Q: What is the starting design, and how does it sit on its target?

Target, an Hpt domain protein from Marinilabiliaceae: MIEKIKKGFINDTLNDLKTIENDLNADMANNAPEGVVEKVFMTVHKIKGTAPMVGIEGLDDIAVKMERVYNAIRNGNLSLSEEIVSNTMKLIPALKAELSNIQQNNLDSEDVNKSLRFFESLI

Starting nanobody: DVQLVESGGGLVQPGGSLRLSCAASESILSGWILAWYRQGPGEQRELVAVILWDGNTEYADSVKGRFTISRDNAKNMVYLLMSNLRPEDTAVYYCNRLNGGPWGQGTQVTVSS

Backbone model:
Amino acid sequence: MIEKIKKGFINDTLNDLKTIENDLNADMANNAPEGVVEKVFMTVHKIKGTAPMVGIEGLDDIAVKMERVYNAIRNGNLSLSEEIVSNTMKLIPALKAELSNIQQNNLDSEDVNKSLRFFESLI
Amino acid sequence: DVQLVESGGGLVQPGGSLRLSCAASESILSGWILAWYRQGPGEQRELVAVILWDGNTEYADSVKGRFTISRDNAKNMVYLLMSNLRPEDTAVYYCNRLNGGPWGQGTQVTVSS
């Protein structure tokens, strides 16, 4: 039962992240598709709440920081900006790599860390 | 932490039905996995039913076709509808997040003629 649930969570979440990438890749901080902020929030909220339940680690720091920022945006306390979109697009591959349990040498850990510091600075 | 309180257990005849309820102290987030477990006399606690983040369900083979898990996020409730009950379904039933804790007191279900 739990292994089936884990595989389903991974596949469902990878699909959500691909959808988010497609929506944000349209150069659309000021013209972002309606609902993309909610989609990002709900996706990282699910990661934060569910990944530990199925034994997936390494996602917490990214998910928490993205969740805080996107919650502020969805509540009207922060505006979506090109800088937020750019840094979101740098963090998504790190989430995908951890979900896939694939050792990806093409991820720049310093670039990931810069984006995490950026999100941390906004709150 | 979310606190979960089970209710709705009781004594029922074989072939009978019960609906268990689980009340959450805080809003149940739609992104969470919620579950019913049971522990029979002298047995380990076993996972019985799961409702996923997307509303899909999974069941232990022993209860498939007889038990239905559901959730009502607006009421902060999780339910277990048990039908065609058998003596081997006798247990304390618990609700929780999948692999979560701490455990509540549970609700006793006794199936006996």

A: Every structure and outcome here is computed, and none comes from a binding measurement. Numbering runs sequentially along each chain, with no antibody scheme.

The nanobody covers a mostly helical surface. In CDR1, Trp32 and Ile33 lie against the target's Met53, and the Gly31 backbone hydrogen-bonds to its Thr50. In CDR2, Val50 and Leu52 meet the target's Ile5, Glu58 forms a salt bridge with its Lys4, and Trp53 spans its Gly8, Phe9, Asp12, Lys46 and Thr50. From CDR3, Arg97 and Asn99 reach the target's Met53.

Q: What happens with G31F in CDR1 and G100S in CDR3?

A: The pair is predicted to improve binding and becomes the working design. The contacts do not show why: the backbone hydrogen bond to the target's Thr50 disappears, and neither new residue touches the target consistently.

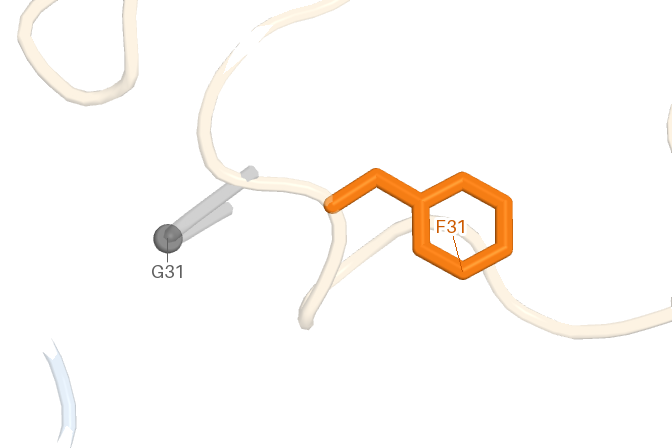
G31F, with the old binder overlaid on the new pose and no target residue near enough to draw; close-ups show old side chains gray, new ones orange and target residues blue. In every panel, a dashed line is a polar contact in that particular model; only those that persist from model to model count as bonds in the text.

Q: And L52F in CDR2?

A: Predicted affinity falls sharply. Leu52 rests on the target's Ile5, but with phenylalanine the nanobody has no reliable placement. Both side chains are hydrophobic, so the broad, rigid ring may be the difficulty.

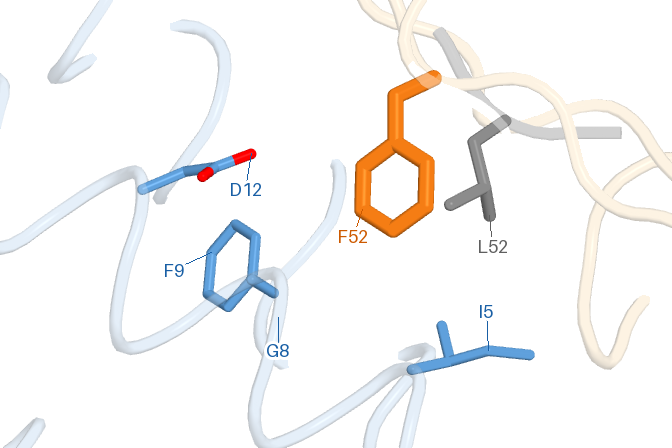
L52F beside the target's Ile5, Gly8, Phe9 and Asp12.

Q: What does L98N do in CDR3?

A: It is expected to make little difference and is not kept. Leu98 only grazes the target's Met53 and Val54, while asparagine lies against its Pro52. The nanobody loses packing on the target's Ile5 and Phe9, but its Asp54 also escapes the like charge of the target's Asp12, so the changes may cancel.

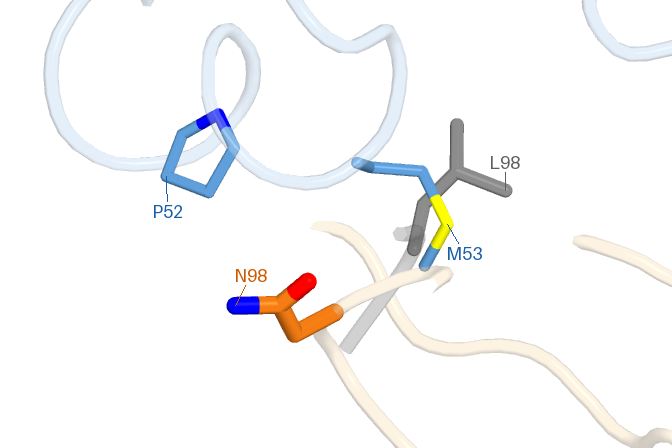
L98N with the target's Pro52 and Met53, the old binder overlaid on the new pose.

Q: How do S30L in CDR1 and L52W fare?

A: They are predicted to destabilize the complex. Ser30 skims the target's His45 and Leu52 meets its Ile5, but the new design's placement is uncertain. Another ring at position 52 is the likelier cause, though this pair cannot prove it.

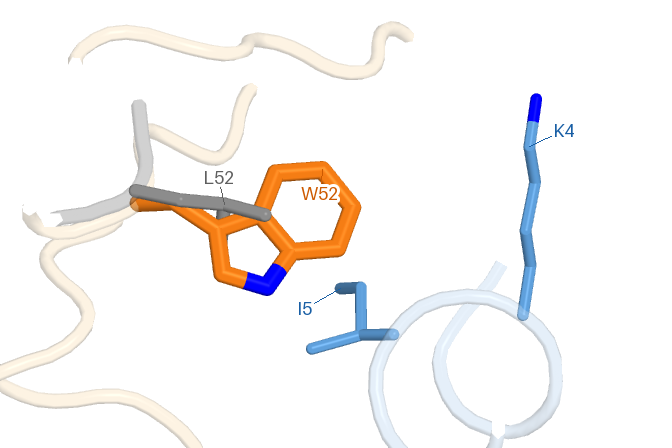
L52W near the target's Lys4 and Ile5.

Q: What about W53Q and E58T, both in CDR2?

A: Together they are expected to hurt badly. Trp53 covers the target's Phe9, Lys46 and Thr50, while Glu58 lies along its Met1, Lys4 and Ile5 and supplies the salt bridge. With both shortened, no convincing pose emerges, perhaps because two supports go at once.

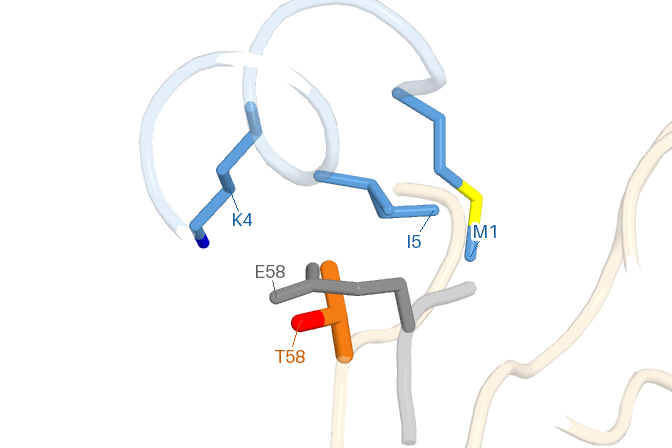
E58T with the target's Met1, Lys4 and Ile5.

Q: And N99P in CDR3?

A: This replacement is predicted to impair binding. Asn99 hydrogen-bonds to the backbone of the target's Met53, and with proline the pose becomes doubtful. Proline cannot donate a hydrogen bond and also constrains the loop; either could matter.

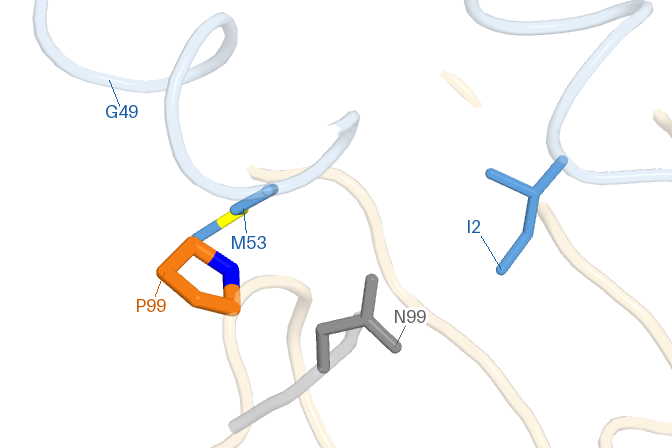
N99P laid onto the earlier pose, with the target's Ile2, Gly49 and Met53.

Q: What follows from I33V in CDR1 with E58Q?

A: Predicted affinity holds about level, and the working design stays. Position 33 trades the target's Thr50 for its Met53. Gln58 loses the salt bridge but still lies along the target's Met1, Lys4 and Ile5, and the nanobody's Trp53 gains a hydrogen bond to the target's Asp12. The charge at position 58 seems dispensable here.

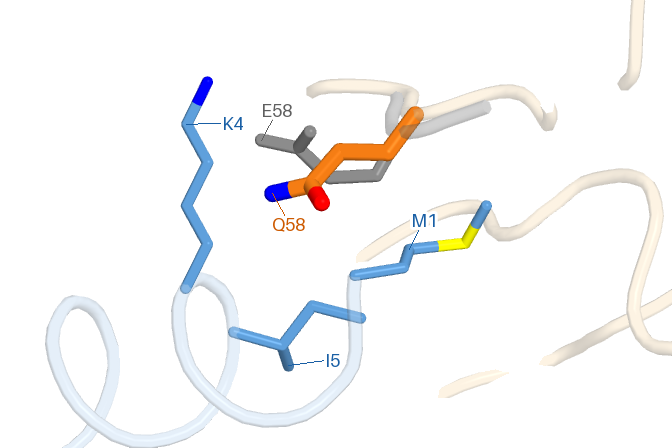
E58Q alongside the target's Met1, Lys4 and Ile5.

Q: What does W53D do?

A: It is predicted to destabilize the complex. The ring that covers the target's Phe9, Lys46 and Thr50 is gone, and the nanobody finds no dependable position. Aspartate offers little nonpolar surface and may be repelled by the target's Asp12.

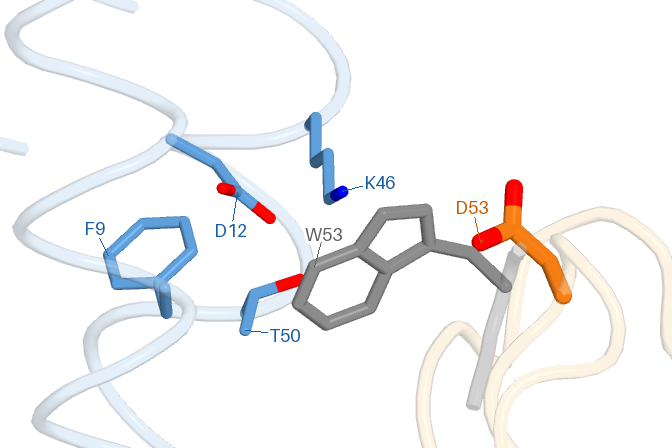
W53D among the target's Phe9, Asp12, Lys46 and Thr50.

Q: And S100K?

A: It is expected neither to help nor to hurt, so serine stays. Ser100 has no lasting contact, whereas the longer lysine reaches the target's Met53. An added contact need not bring a predicted gain.

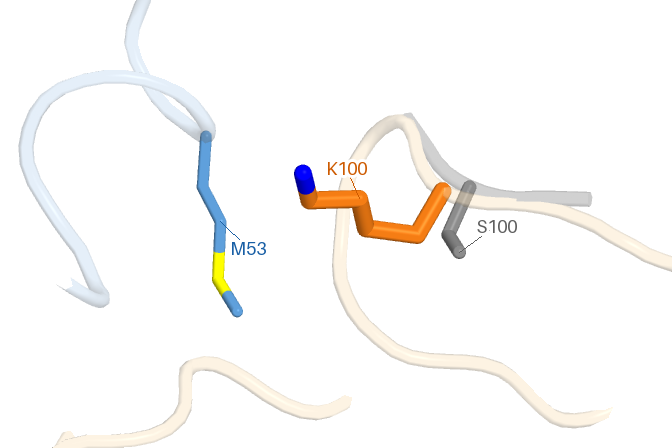
S100K with the target's Met53.

Q: How does L29G in CDR1 fare?

A: Predicted affinity rises, and this becomes the working design. Neither leucine nor glycine holds a contact, so the effect looks indirect. The nanobody's Phe31 gains the target's Met42, its Asn99 settles against the target's Met53, and its Asp54 is no longer close to the target's Asp12. Glycine's flexibility may let CDR1 seat better.

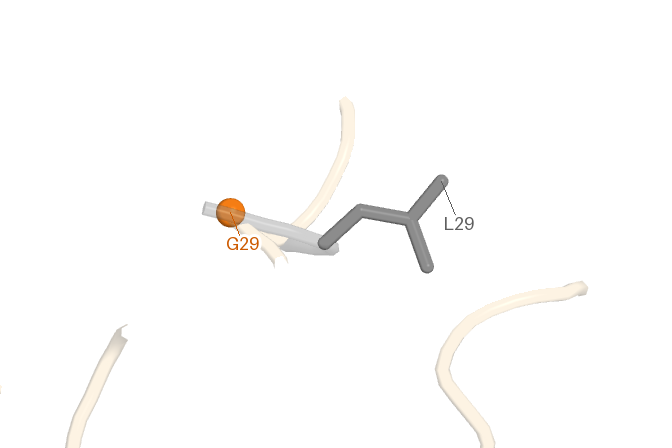
L29G, with the old binder overlaid on the new pose and no target residue within drawing range.

Q: What about L52E with L98G?

A: The pair is expected to hurt. Leu52 meets the target's Ile5, and Leu98 by now meets its Ile2 and Met53; neither replacement keeps those contacts. The pose shifts, and the nanobody's Phe31 leaves the target's Met42, His45 and Lys46. A charge facing a hydrophobic patch and a deleted side chain are both plausible causes.

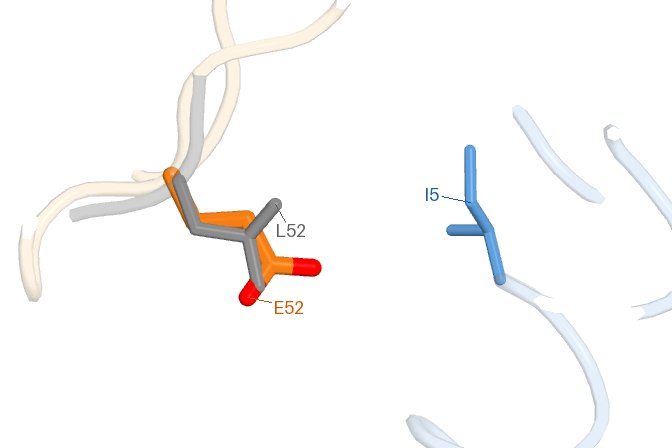
L52E and the target's Ile5, with the old binder overlaid on the new pose.

Q: What does F31G do?

A: Restoring glycine is predicted to impair binding. In the working design, Phe31 lies across the target's Met42, His45 and Lys46, and its backbone hydrogen-bonds to the target's Thr50. Glycine merely brushes that helix. This single replacement suggests that the ring now provides useful packing.

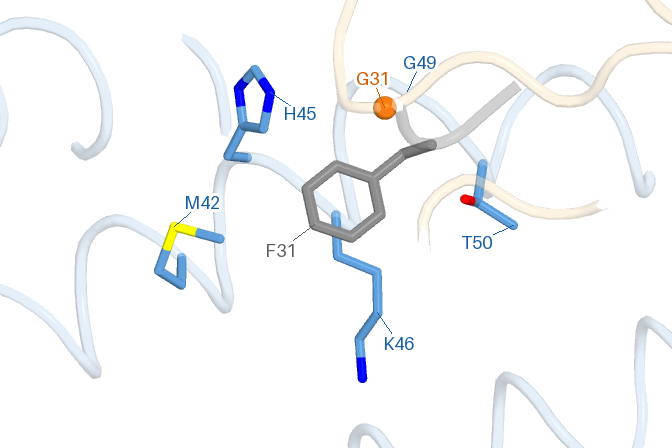
F31G with the target's Met42, His45, Lys46, Gly49 and Thr50.

Q: And I33F with L52K?

A: They are predicted to destabilize the complex severely. Ile33 fits against the target's Thr50 and Met53, and Leu52 against its Ile5, but the new design has no trustworthy pose. Added bulk, a buried charge or both could be responsible.

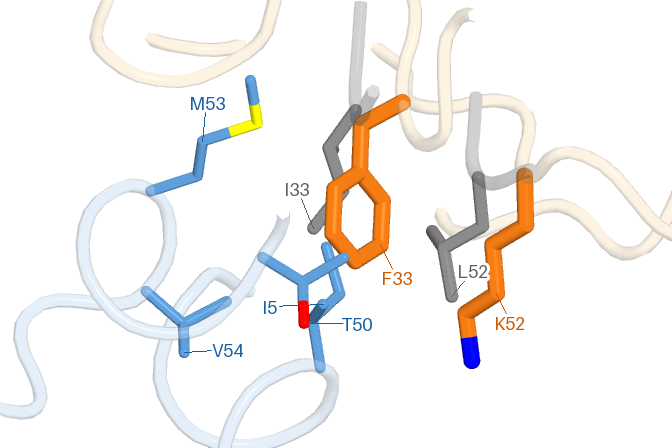
I33F and L52K with the target's Ile5, Thr50, Met53 and Val54.

Q: What happens with R97E in CDR3?

A: Predicted affinity falls. Arginine and glutamate both lie against the target's Met53, so the contacts leave this unexplained. Reversing the charge may have longer-range effects or disturb the loop.

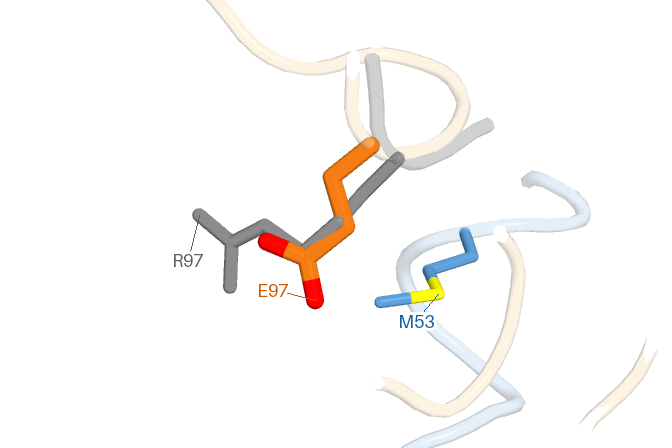
R97E next to the target's Met53.

Q: How about F31N with V50M in CDR2?

A: These are expected to hurt greatly. Phe31 covers the target's Met42, His45 and Lys46, and Val50 meets its Met1 and Ile5; after both replacements the placement is unclear. Losing the ring probably contributes, but methionine's share is unknown.

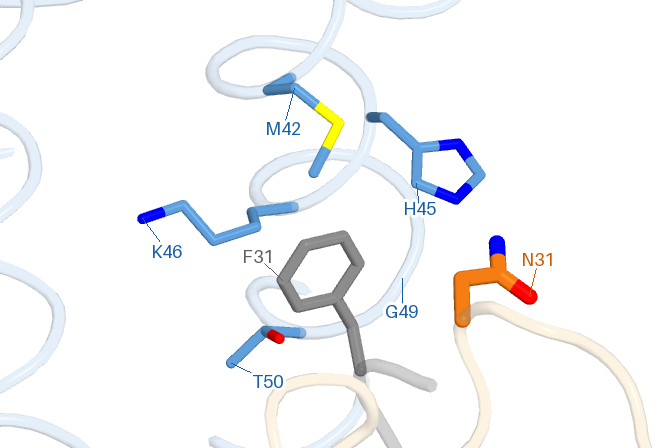
F31N with the target's Met42, His45, Lys46, Gly49 and Thr50.

Q: And F31T with E58Y?

A: This design is predicted to impair binding. Thr31 touches the target's His45 and Gly49, giving up its Met42, Lys46 and the hydrogen bond to its Thr50. Tyr58 keeps glutamate's packing without the salt bridge. The missing ring at position 31 is the stronger suspect, given the earlier results.

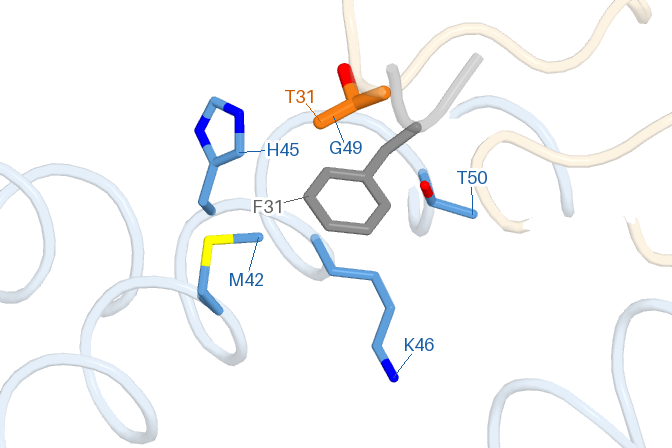
F31T beside the target's Met42, His45, Lys46, Gly49 and Thr50.

Q: What do W53Y and Y59K do in CDR2?

A: They are predicted to stabilize the complex, and both enter the working design. Tyr53 keeps an aromatic ring on the target's Lys46 and Thr50 but lets go of its Phe9. Position 59 only grazes the target's Met1, before and after. Some packing on the target's Met53 is also lost, so the contacts neither explain the gain nor assign it.

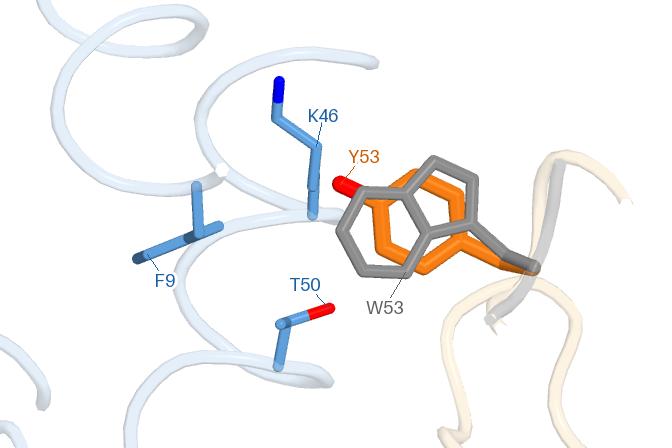
W53Y with the target's Phe9, Lys46 and Thr50.

Q: What about V50I with L52M?

A: Predicted affinity barely moves, and neither is kept. Both positions still meet the target's Ile5, and position 50 retains its Met1. The nanobody's Leu98 picks up the target's Met53. This patch seems to tolerate modest exchanges among nonaromatic hydrophobic residues.

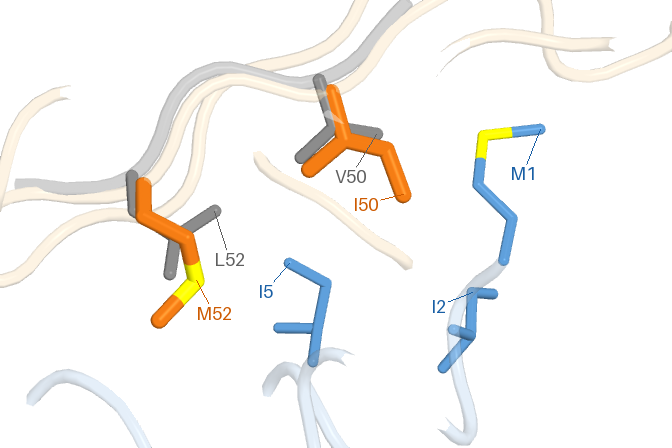
V50I and L52M with the target's Met1, Ile2 and Ile5.

Q: And I33V with L52S?

A: The pair is expected to help and is carried forward. Val33 exchanges the target's Thr50 for its Met53, and Ser52 still touches its Ile5. The nanobody's Tyr53 reaches the target's Phe9, and its Val50 and Glu58 gain the target's Ile2, although the salt bridge to Lys4 is lost. Smaller side chains may allow closer seating, but neither replacement is tested alone.

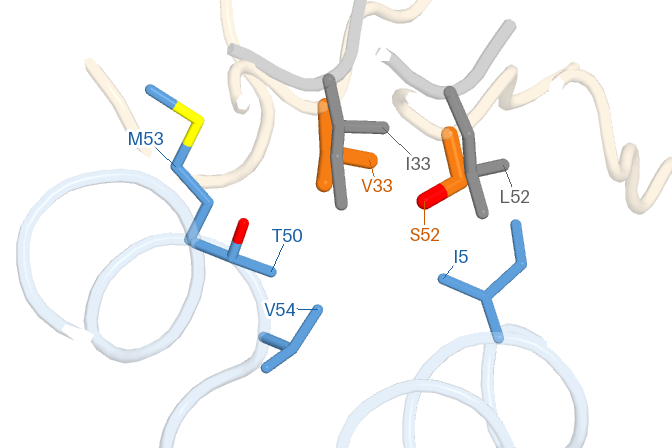
I33V and L52S with the target's Ile5, Thr50, Met53 and Val54.

Q: Which design is best overall?

A: The one combining L29G, G31F, I33V, L52S, W53Y, Y59K and G100S. Its predicted affinity is far above the start's, with moderate confidence in the interface.

Final nanobody: DVQLVESGGGLVQPGGSLRLSCAASESIGSFWVLAWYRQGPGEQRELVAVISYDGNTEKADSVKGRFTISRDNAKNMVYLLMSNLRPEDTAVYYCNRLNSGPWGQGTQVTVSS

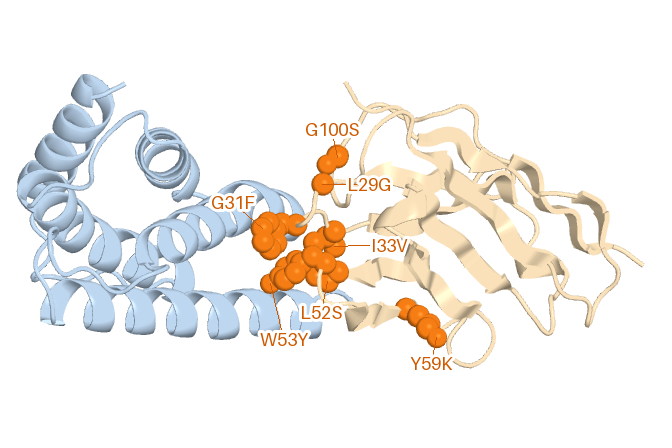
The final complex, target pale blue and nanobody pale orange, with side chains that differ from the start as orange spheres.

Q: What does this target want from a binder?

A: The predictions favor two aromatic anchors: Phe31 across the target's Met42, His45 and Lys46, and Tyr53 over its Phe9, Lys46 and Thr50. Compact residues, Val33 and Ser52, suit the target's Met53 and Ile5, with flexible Gly29 supporting CDR1 indirectly.

Around the target's N-terminus, they favor valine or isoleucine at nanobody position 50 and a long side chain at 58. There Glu58 ends up hydrogen-bonding to the backbone of the target's Glu3, Lys4 and Ile5, and the salt bridge appears optional. At the target's Met53, they favor keeping Arg97 and hydrogen-bonding Asn99.

They disfavor stripping either anchor's ring, an aromatic at position 52, glutamate at 97 and proline at 99. Charges at 52 and bulk at 33 also look unfavorable, though that evidence comes only from paired replacements.